Student: A tryptophan on one of the target's helices stands out at this site. The target is a DUF4262 domain-containing protein from Bradyrhizobium, and the binder is a nanobody, numbered sequentially along its chain.

Target: MFRDFEWPIAQEEADEALLRNIRERGCHILTGGGDNENPPYAFSVGLALNYAQAEIIVFGMAPLQAARAIDTVCSRATFGKKFIDGDISSDVIPGRKACFVEVPVEFYEKYLGAALWFYQNWPEPFPCLQLVWSDSEGRFPWEAGFDPALRKDQPILRGVS

Starting binder: EVQLVESGGGLVQPGGSLRLSCTTSTSISNIFAIGWYRQAPGKQRELVASIRSSDRKYYADSMKGRFTISRDNARNTVFLEMNNLTTEDTAVYYCNALQRGAGREWFQYWGQGTQVTVSS

Co-folded model of the target and the binder:
């Protein structure tokens, strides 16, 4: 893990807030989507640097709920937990199972611009996991019987369905 | 607002080469990343290559060193040199710009696309 990379220089207040949060809170959380092209999503910046934890992206949740899920991952990482591809958790999203799924690098420019900006001097692509949540019966989108009304809310970036 | 114009597409025989150009309406030194994507009929759009303002380059694994992305800041142009083309490279090729906006906003802009057809 490369720990001494050159941080980008803030050019406006939003950059300063991102850098401050990464330094002082462990990560910064951003949102996007919620338009005709993409469901709403949120993602982290800073987990890889601070905790060797892959960054997290989550789709289809209200901004506050998404932020709480990411904050829970960050909190667990502060205490030494490391989530990896294929992990399943019952306590990152209250009332639902969640599965961590590797995000292919070809999706980074579409969703993760601020992370690309922050990690621009990082020697390789930073790691990222999609936090995929289950339906009310505990089924994931790739499982038989998954609630079809929920399928459009979270594209599975690895294409595992 | 960034406008993108692709050119250089056309009909080429298998084994041939083409050079695509993407010209931008604003300085490419101020654009975070410019990428080439392609979409063949019935397939999803896929990233081919991208180049960052830092000159860092990314290539999709399937390009196997056959494609080269480069830029000319003075001409506001990004190039995709495609060599050893096969019929599987037939697609519409799109230029995409990823730009940082104020207030932590990120914008993507797309060109209209240029057709590349590889056939004998």
């Amino acid at each position: 893990m490369f720990r001494d990379f050159e941080w980008p220089i803030a050019q406006e207040e939003a950059d300063e807030a991102l850098l401050r949060n990464i330094r002082e809170r462990g990560c910064h959380i951003l949102t996007g989507g919620g338009d005709n092209e993409n469901p709403p999503y949120a993602f982290s910046v800073g987990l890889a640097l601070n905790y060797a934890q892959a960054e997290i992206i989550v789709f289809g949740m209200a901004p506050l709920q998404a932020a709480r899920a990411i904050d829970t991952v960050c909190s667990r990482a502060t205490f030494g937990k490391k989530f990896i591809d294929g992990d399943i958790s019952s306590d990152v999203i209250p009332g639902r199972k969640a599965c961590f799924v590797e995000v292919p690098v070809e999706f980074y420019e579409k969703y993760l611009g601020a992370a690309l900006w922050f990690y621009q001097n990082w020697p390789e692509p930073f790691p990222c996991l999609q936090l995929v949540w289950s339906d009310s019966e505990g089924r994931f989108p790739w499982e038989a019987g998954f609630d079809p009304a929920l399928r459009k809310d979270q594209p599975i970036l690895r294409g595992v369905s | 607002e960034v406008q993108l114009v692709e050119s250089g597409g056309g009909l080429v025989q298998p084994g041939g080469s083409l050079r695509l150009s993407c010209t931008t309406s604003t300085s490419i030194s101020n654009i975070f990343a410019i990428g080439w994507y392609r979409q063949a009929p019935g397939k999803q759009r896929e990233l081919v290559a991208s180049i960052r303002s830092s000159d860092r380059k990314y290539y999709a694994d399937s390009m196997k060193g056959r494609f080269t992305i480069s830029r000319d800041n003075a001409r506001n142009t990004v190039f995709l040199e495609m060599n050893n083309l096969t019929t599987e490279d037939t697609a519409v090729y799109y230029c995409n710009a990823l730009q940082r906006g104020a207030g932590r906003e990120w914008f993507q802009y797309w060109g209209q696309g240029t057709q590349v057809t590889v056939s004998s």

Tutor: That is the target's W117, which meets the binder's F32, R100 and W106. Every structure and binding outcome here is a computed best guess, with nothing measured.

Student: Does Y58W, in CDR2, damage the interface?

Tutor: Yes, binding likely suffers badly. The binder's Y58 rests against target V105, and with tryptophan there the complex has no reliable predicted arrangement. The larger ring may not fit among these neighbors, though the contacts can't confirm that. The starting design remains the running best.

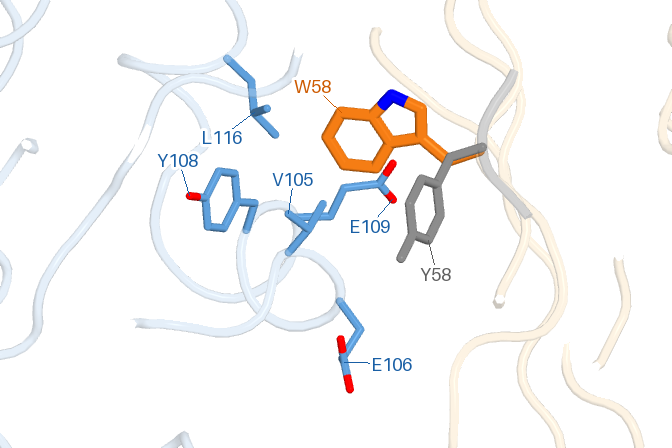
Y58W laid onto the earlier pose near target V105, E106 and E109, with the old side chain gray, the new one orange and target residues blue. Throughout, dashed lines are the polar contacts of just the one model drawn; the description keeps to bonds found in a majority of the models.

Student: What does R100I+G103H+R104I, in CDR3, do to target engagement?

Tutor: Engagement is probably far weaker, with no trustworthy pose. In the running best, R100 forms a salt bridge with target D15, hydrogen-bonds to Q11 and lies against W117. The binder's G103 backbone bonds to target E12, and R104 touches target A14 and L30. Isoleucine cannot supply R100's polar contacts, and histidine may strain the loop, but no mutation can be singled out.

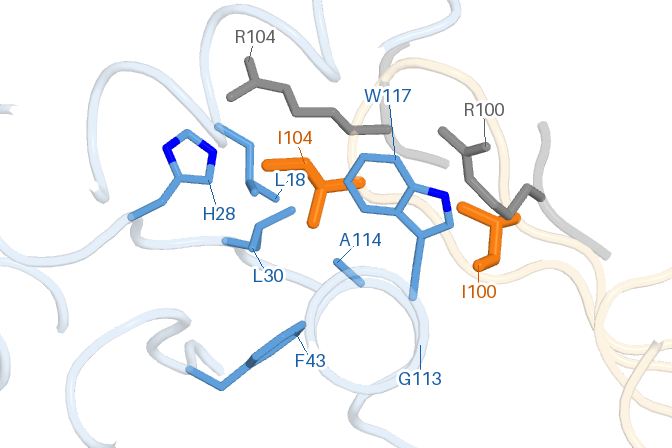
R100I and R104I laid onto the earlier pose near target L18, L30 and W117.

Student: Is S50V+R52Q+L98P a worse binder than the running best?

Tutor: Yes, it is predicted to bind much worse, and its placement is uncertain. All three original residues meet target E109: S50 by a hydrogen bond, R52 by a salt bridge and L98 by packing. The variant may leave that carboxylate short of partners, and proline could distort the base of CDR3.

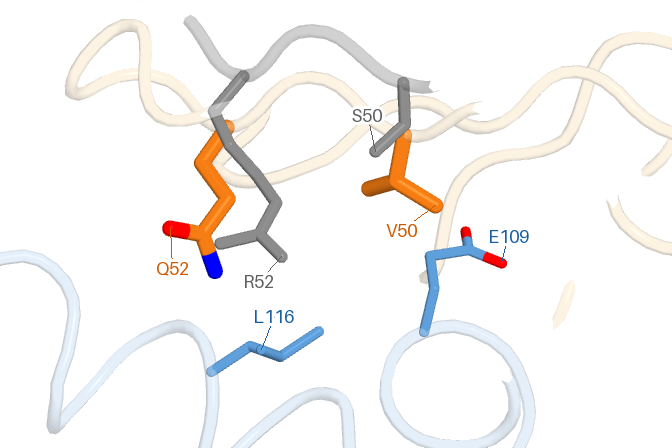
R52Q and S50V beside target E109 and L116.

Student: Is R100A+R104F tolerated without loss of affinity?

Tutor: No, predicted affinity falls sharply, and no dependable pose emerges. Alanine can reach neither target D15 nor W117 as arginine does, while phenylalanine brings a rigid ring toward target A14 and L30. Both variants lacking R100 fare poorly, which suggests it matters, but both also change binder position 104.

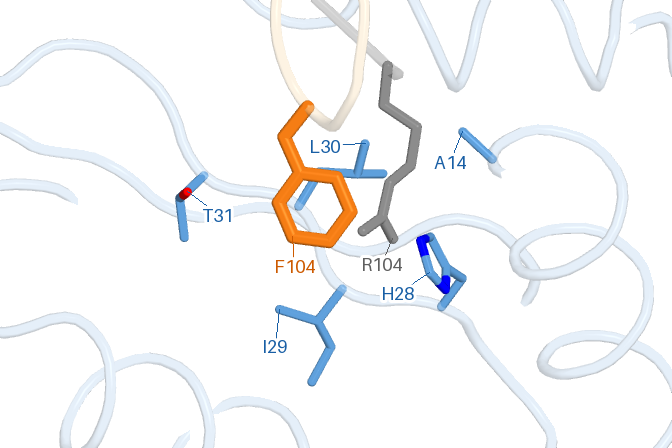
R104F laid onto the earlier pose near target A14, H28 and L30.

Student: Would Q108L, in CDR3, harm the interface?

Tutor: Yes, binding likely suffers. Glutamine hydrogen-bonds to the backbone of target E109 and K110, whereas leucine only leans on those residues. The binder's Y37 and N96 gain bonds to E109, but R52 loses contact with target L116. The trade appears unfavorable in this setting, so the starting design stays.

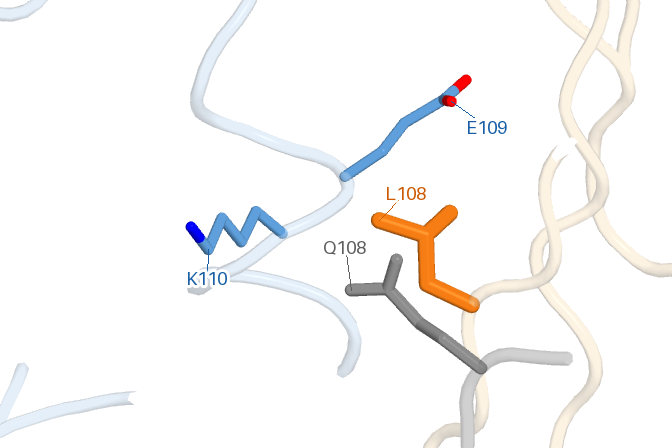
Q108L beside target E109 and K110.

Student: What should I expect from R52K+R56Y, in CDR2?

Tutor: Probably much weaker engagement, with no convincing pose. R52 pairs with target E109, and R56 bonds to the backbone of target Q120 and W122. Lysine keeps the charge with less reach, and tyrosine cannot copy arginine's spread of hydrogen-bond donors. Either change could be responsible.

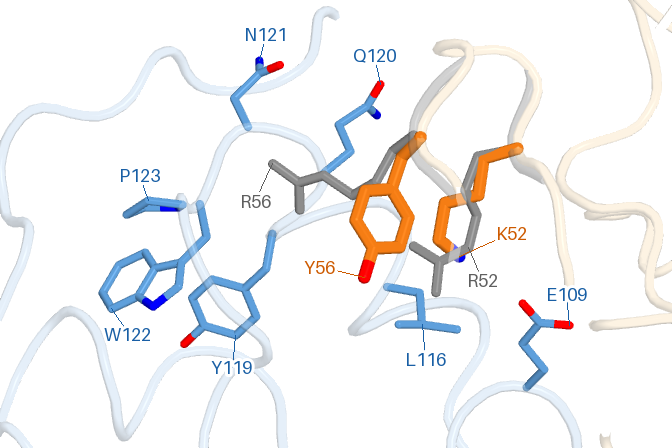
R56Y and R52K laid onto the earlier pose near target E109, Q120 and W122.

Student: Does R104L make a worse binder than the running best?

Tutor: No, it is predicted to bind better. Leucine keeps arginine's contacts with target A14 and L30, adds L18, and bonds to E12 through its backbone. This patch is largely nonpolar, so a compact hydrophobic side chain plausibly suits it better than a charged one. The binder's R52 and R56 also gain salt bridges to target E124. This becomes the running best.

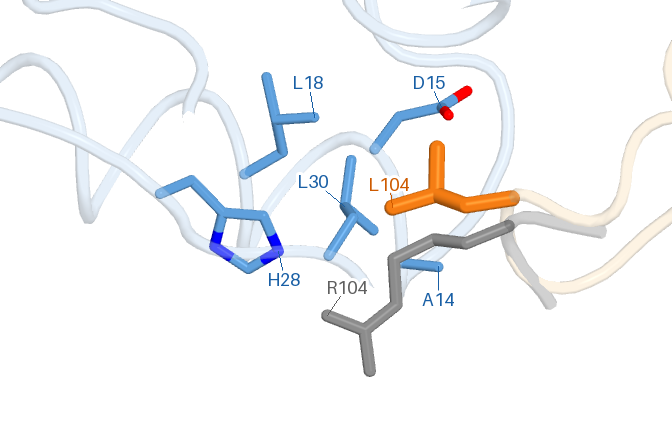
R104L among target A14, L18 and L30.

Student: Does affinity survive S54T, in CDR2?

Tutor: Yes, predicted affinity is about unchanged. Serine makes no lasting contact, and threonine only grazes target Q120, so the added methyl seems to have little to do. It isn't carried forward.

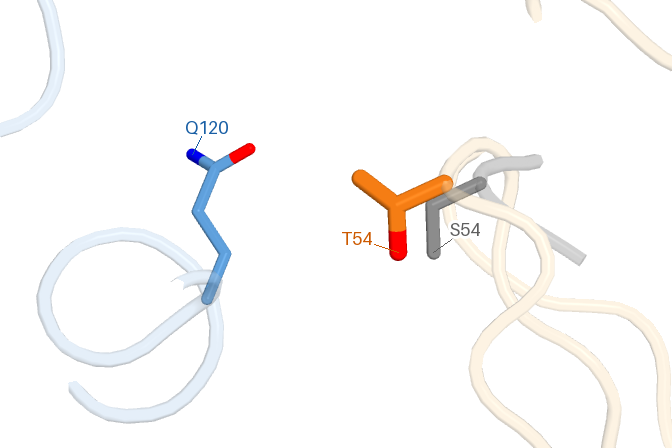
S54T near target Q120.

Student: Does A33I+W106F, in CDR1 and CDR3, damage the interface?

Tutor: No, it likely benefits binding. Phenylalanine covers target G113, A114 and W117 as tryptophan did. Alanine just brushes target E109, and isoleucine brushes L116 too. The binder's R52 gives up its salt bridges for a bond to target L116's backbone and contact with Q120, while binder Y37 replaces S50 as a partner for E109. The fit along the helix may be snugger, though neither mutation is tested alone. Both enter the running best.

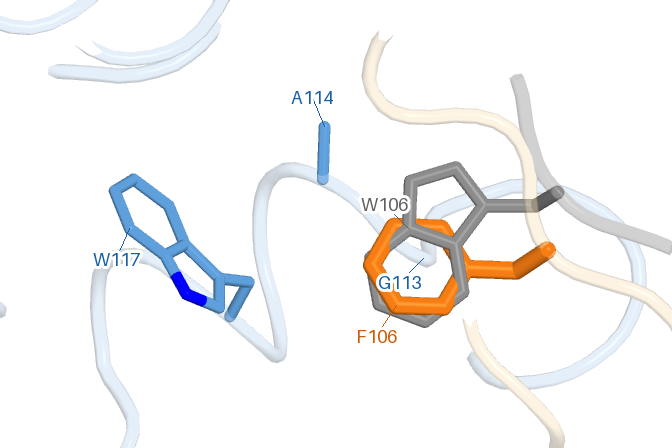
W106F against target G113, A114 and W117.

Student: How does F32L+Y58R affect engagement?

Tutor: It is probably far weaker. Leucine still meets target L116 and W117, as F32 does. Binder position 58 moves from target P125, tyrosine's current partner, to V105, and binder L47 loses target E106. Giving up two aromatic rings may thin the packing, but the contacts don't explain so large a drop.

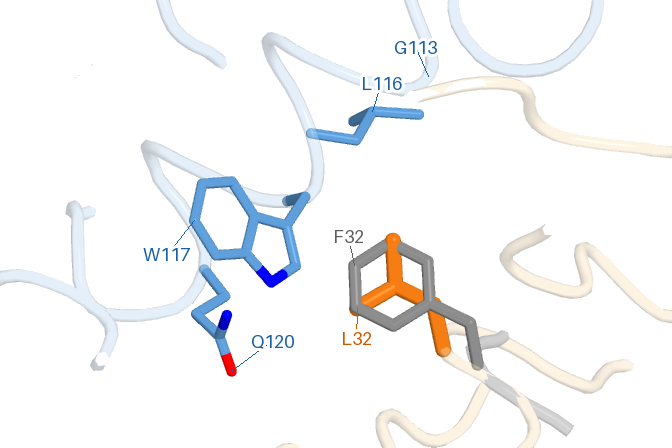
F32L beside target L116 and W117.

Student: Is I33N+L104W+Q108N worse than the running best?

Tutor: Yes, it is expected to bind far worse. N33 loses isoleucine's light touch on the target, and N108 exchanges packing against target E109 and K110 for a hydrogen bond to E109. W104 largely retains leucine's neighbors and bonds to target D15, but binder R52 loses target L116 and Q120. The bulky ring might shift the binder, though the other mutations could matter just as much.

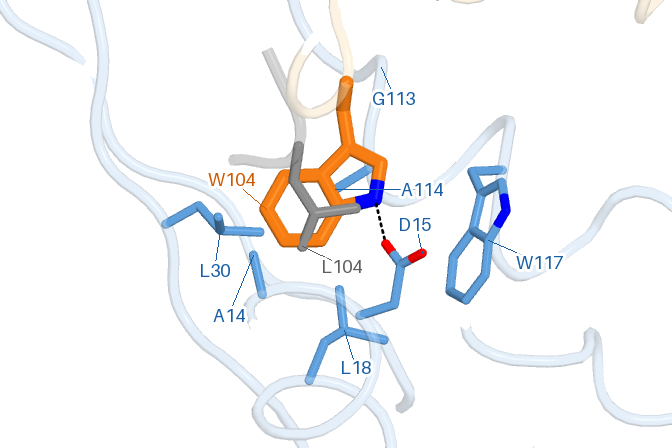
L104W among target A14, D15, L18, L30 and W117.

Student: Is Y58W tolerated on the current running best?

Tutor: Yes, with predicted affinity about the same. Tryptophan keeps tyrosine's contact with target P125 and adds V105, while binder R56 loses target N121. This mutation is very costly in the starting design, so the intervening changes seem to make room for it. It isn't kept here.

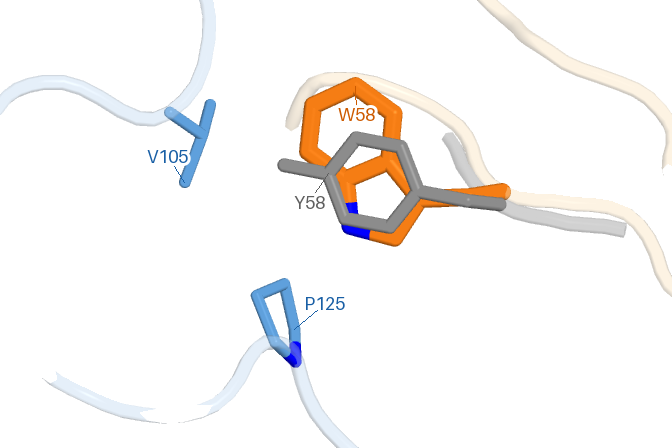
Y58W beside target V105 and P125.

Student: Would I33Y+R52N+G103P hurt the interface?

Tutor: Yes, binding likely suffers greatly, and the pose is unresolved. Tyrosine may crowd target E109 and L116, which I33 only skims. Asparagine may be too short for R52's contacts with target L116 and Q120. Proline lacks a backbone NH and restricts the loop where G103 bonds to target E12. These possibilities can't be separated.

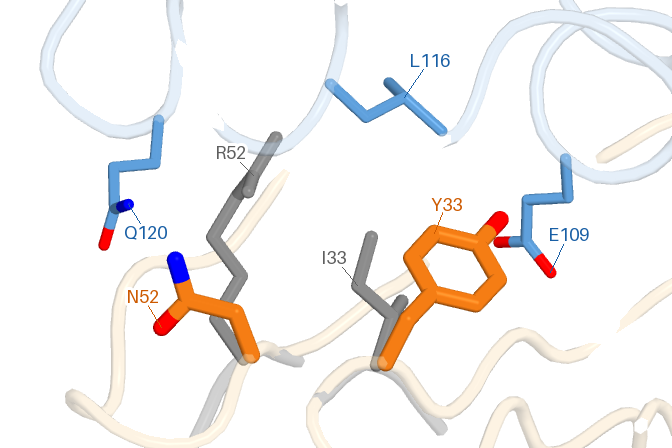
R52N and I33Y laid onto the earlier pose near target E109, L116 and Q120.

Student: What is the consequence of R52F+Y58W+Q108L for engagement?

Tutor: Probably stronger engagement. F52 keeps arginine's contact with target Q120 but loses the backbone bond to L116. Where Y58 meets only target P125, W58 nestles among L116, E124, P125 and F126 and bonds to the backbone of W122. L108 lies against target E109 and K110, as glutamine does by this stage. Binder K64 gains a salt bridge to target E124, and binder N96 a bond to E109.

Neither Y58W nor Q108L helps alone in earlier variants. Perhaps F52 lets the tryptophan settle more deeply, but the credit belongs to the combination, which becomes the running best.

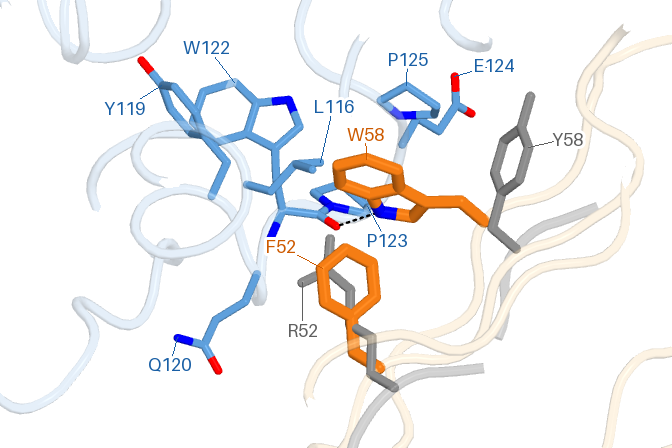
Y58W and R52F near target L116, Q120, W122 and P125.

Student: Does A102P+E105Q, in CDR3, leave a worse binder?

Tutor: No, it is predicted to bind about the same. Proline, like alanine, only grazes target E12, and neither residue at binder position 105 holds a steady contact. Both positions seem peripheral, and the running best stays.

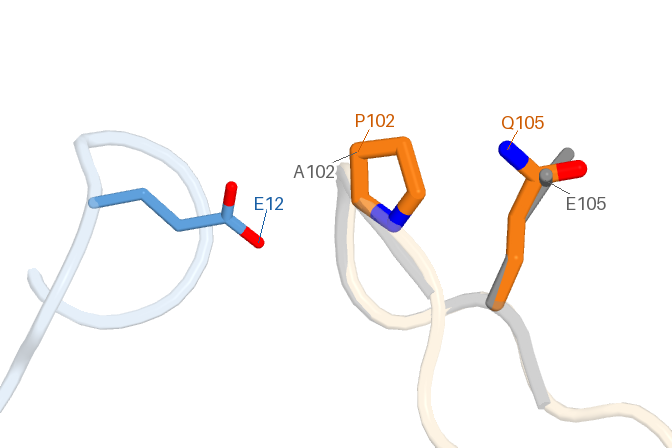
A102P and E105Q near target E12.

Student: Which design is best overall?

Tutor: The one carrying A33I+R52F+Y58W+R104L+W106F+Q108L. It is predicted to bind far better than the start, with a confidently modelled interface.

Final binder: EVQLVESGGGLVQPGGSLRLSCTTSTSISNIFIIGWYRQAPGKQRELVASIFSSDRKWYADSMKGRFTISRDNARNTVFLEMNNLTTEDTAVYYCNALQRGAGLEFFLYWGQGTQVTVSS

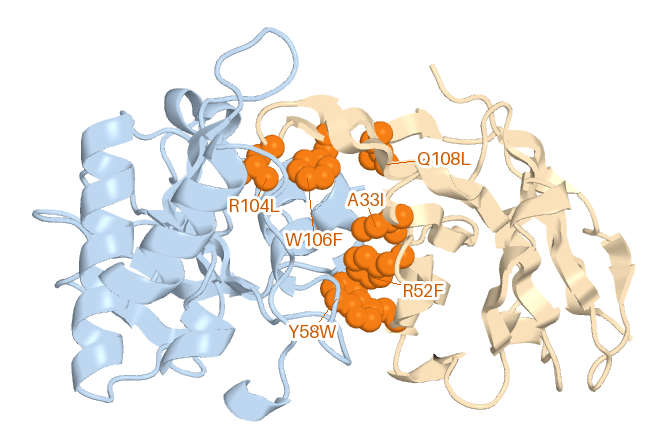
The whole final complex, with the target pale blue, the binder pale orange and side chains that differ from the start as orange spheres.

Student: So what does this target want from a binder?

Tutor: The predictions favor hydrophobic cover around target W117, supplied by binder F32, I33 and F106. The clearest single gain is leucine at binder position 104, facing target A14 and L18. Tryptophan at binder position 58 suits the region around target P125 when accompanied by F52 and L108.

They also favor polar partners around that core: binder R100 for target E12 and D15, Y37 and N96 for target E109, K64 for target E124, and R56 and G103 for hydrogen bonds involving backbone. These are features of the best model, and none is tested alone. Binder positions 54, 102 and 105 seem to tolerate the changes tried.

The predictions argue against combinations that remove R100, put glutamine, lysine or asparagine at binder position 52, or strip the rings from 32 and 58 together. Avoid, too, assuming that a mutation's effect carries over between designs, since the predicted value of Y58W depends on the residues around it.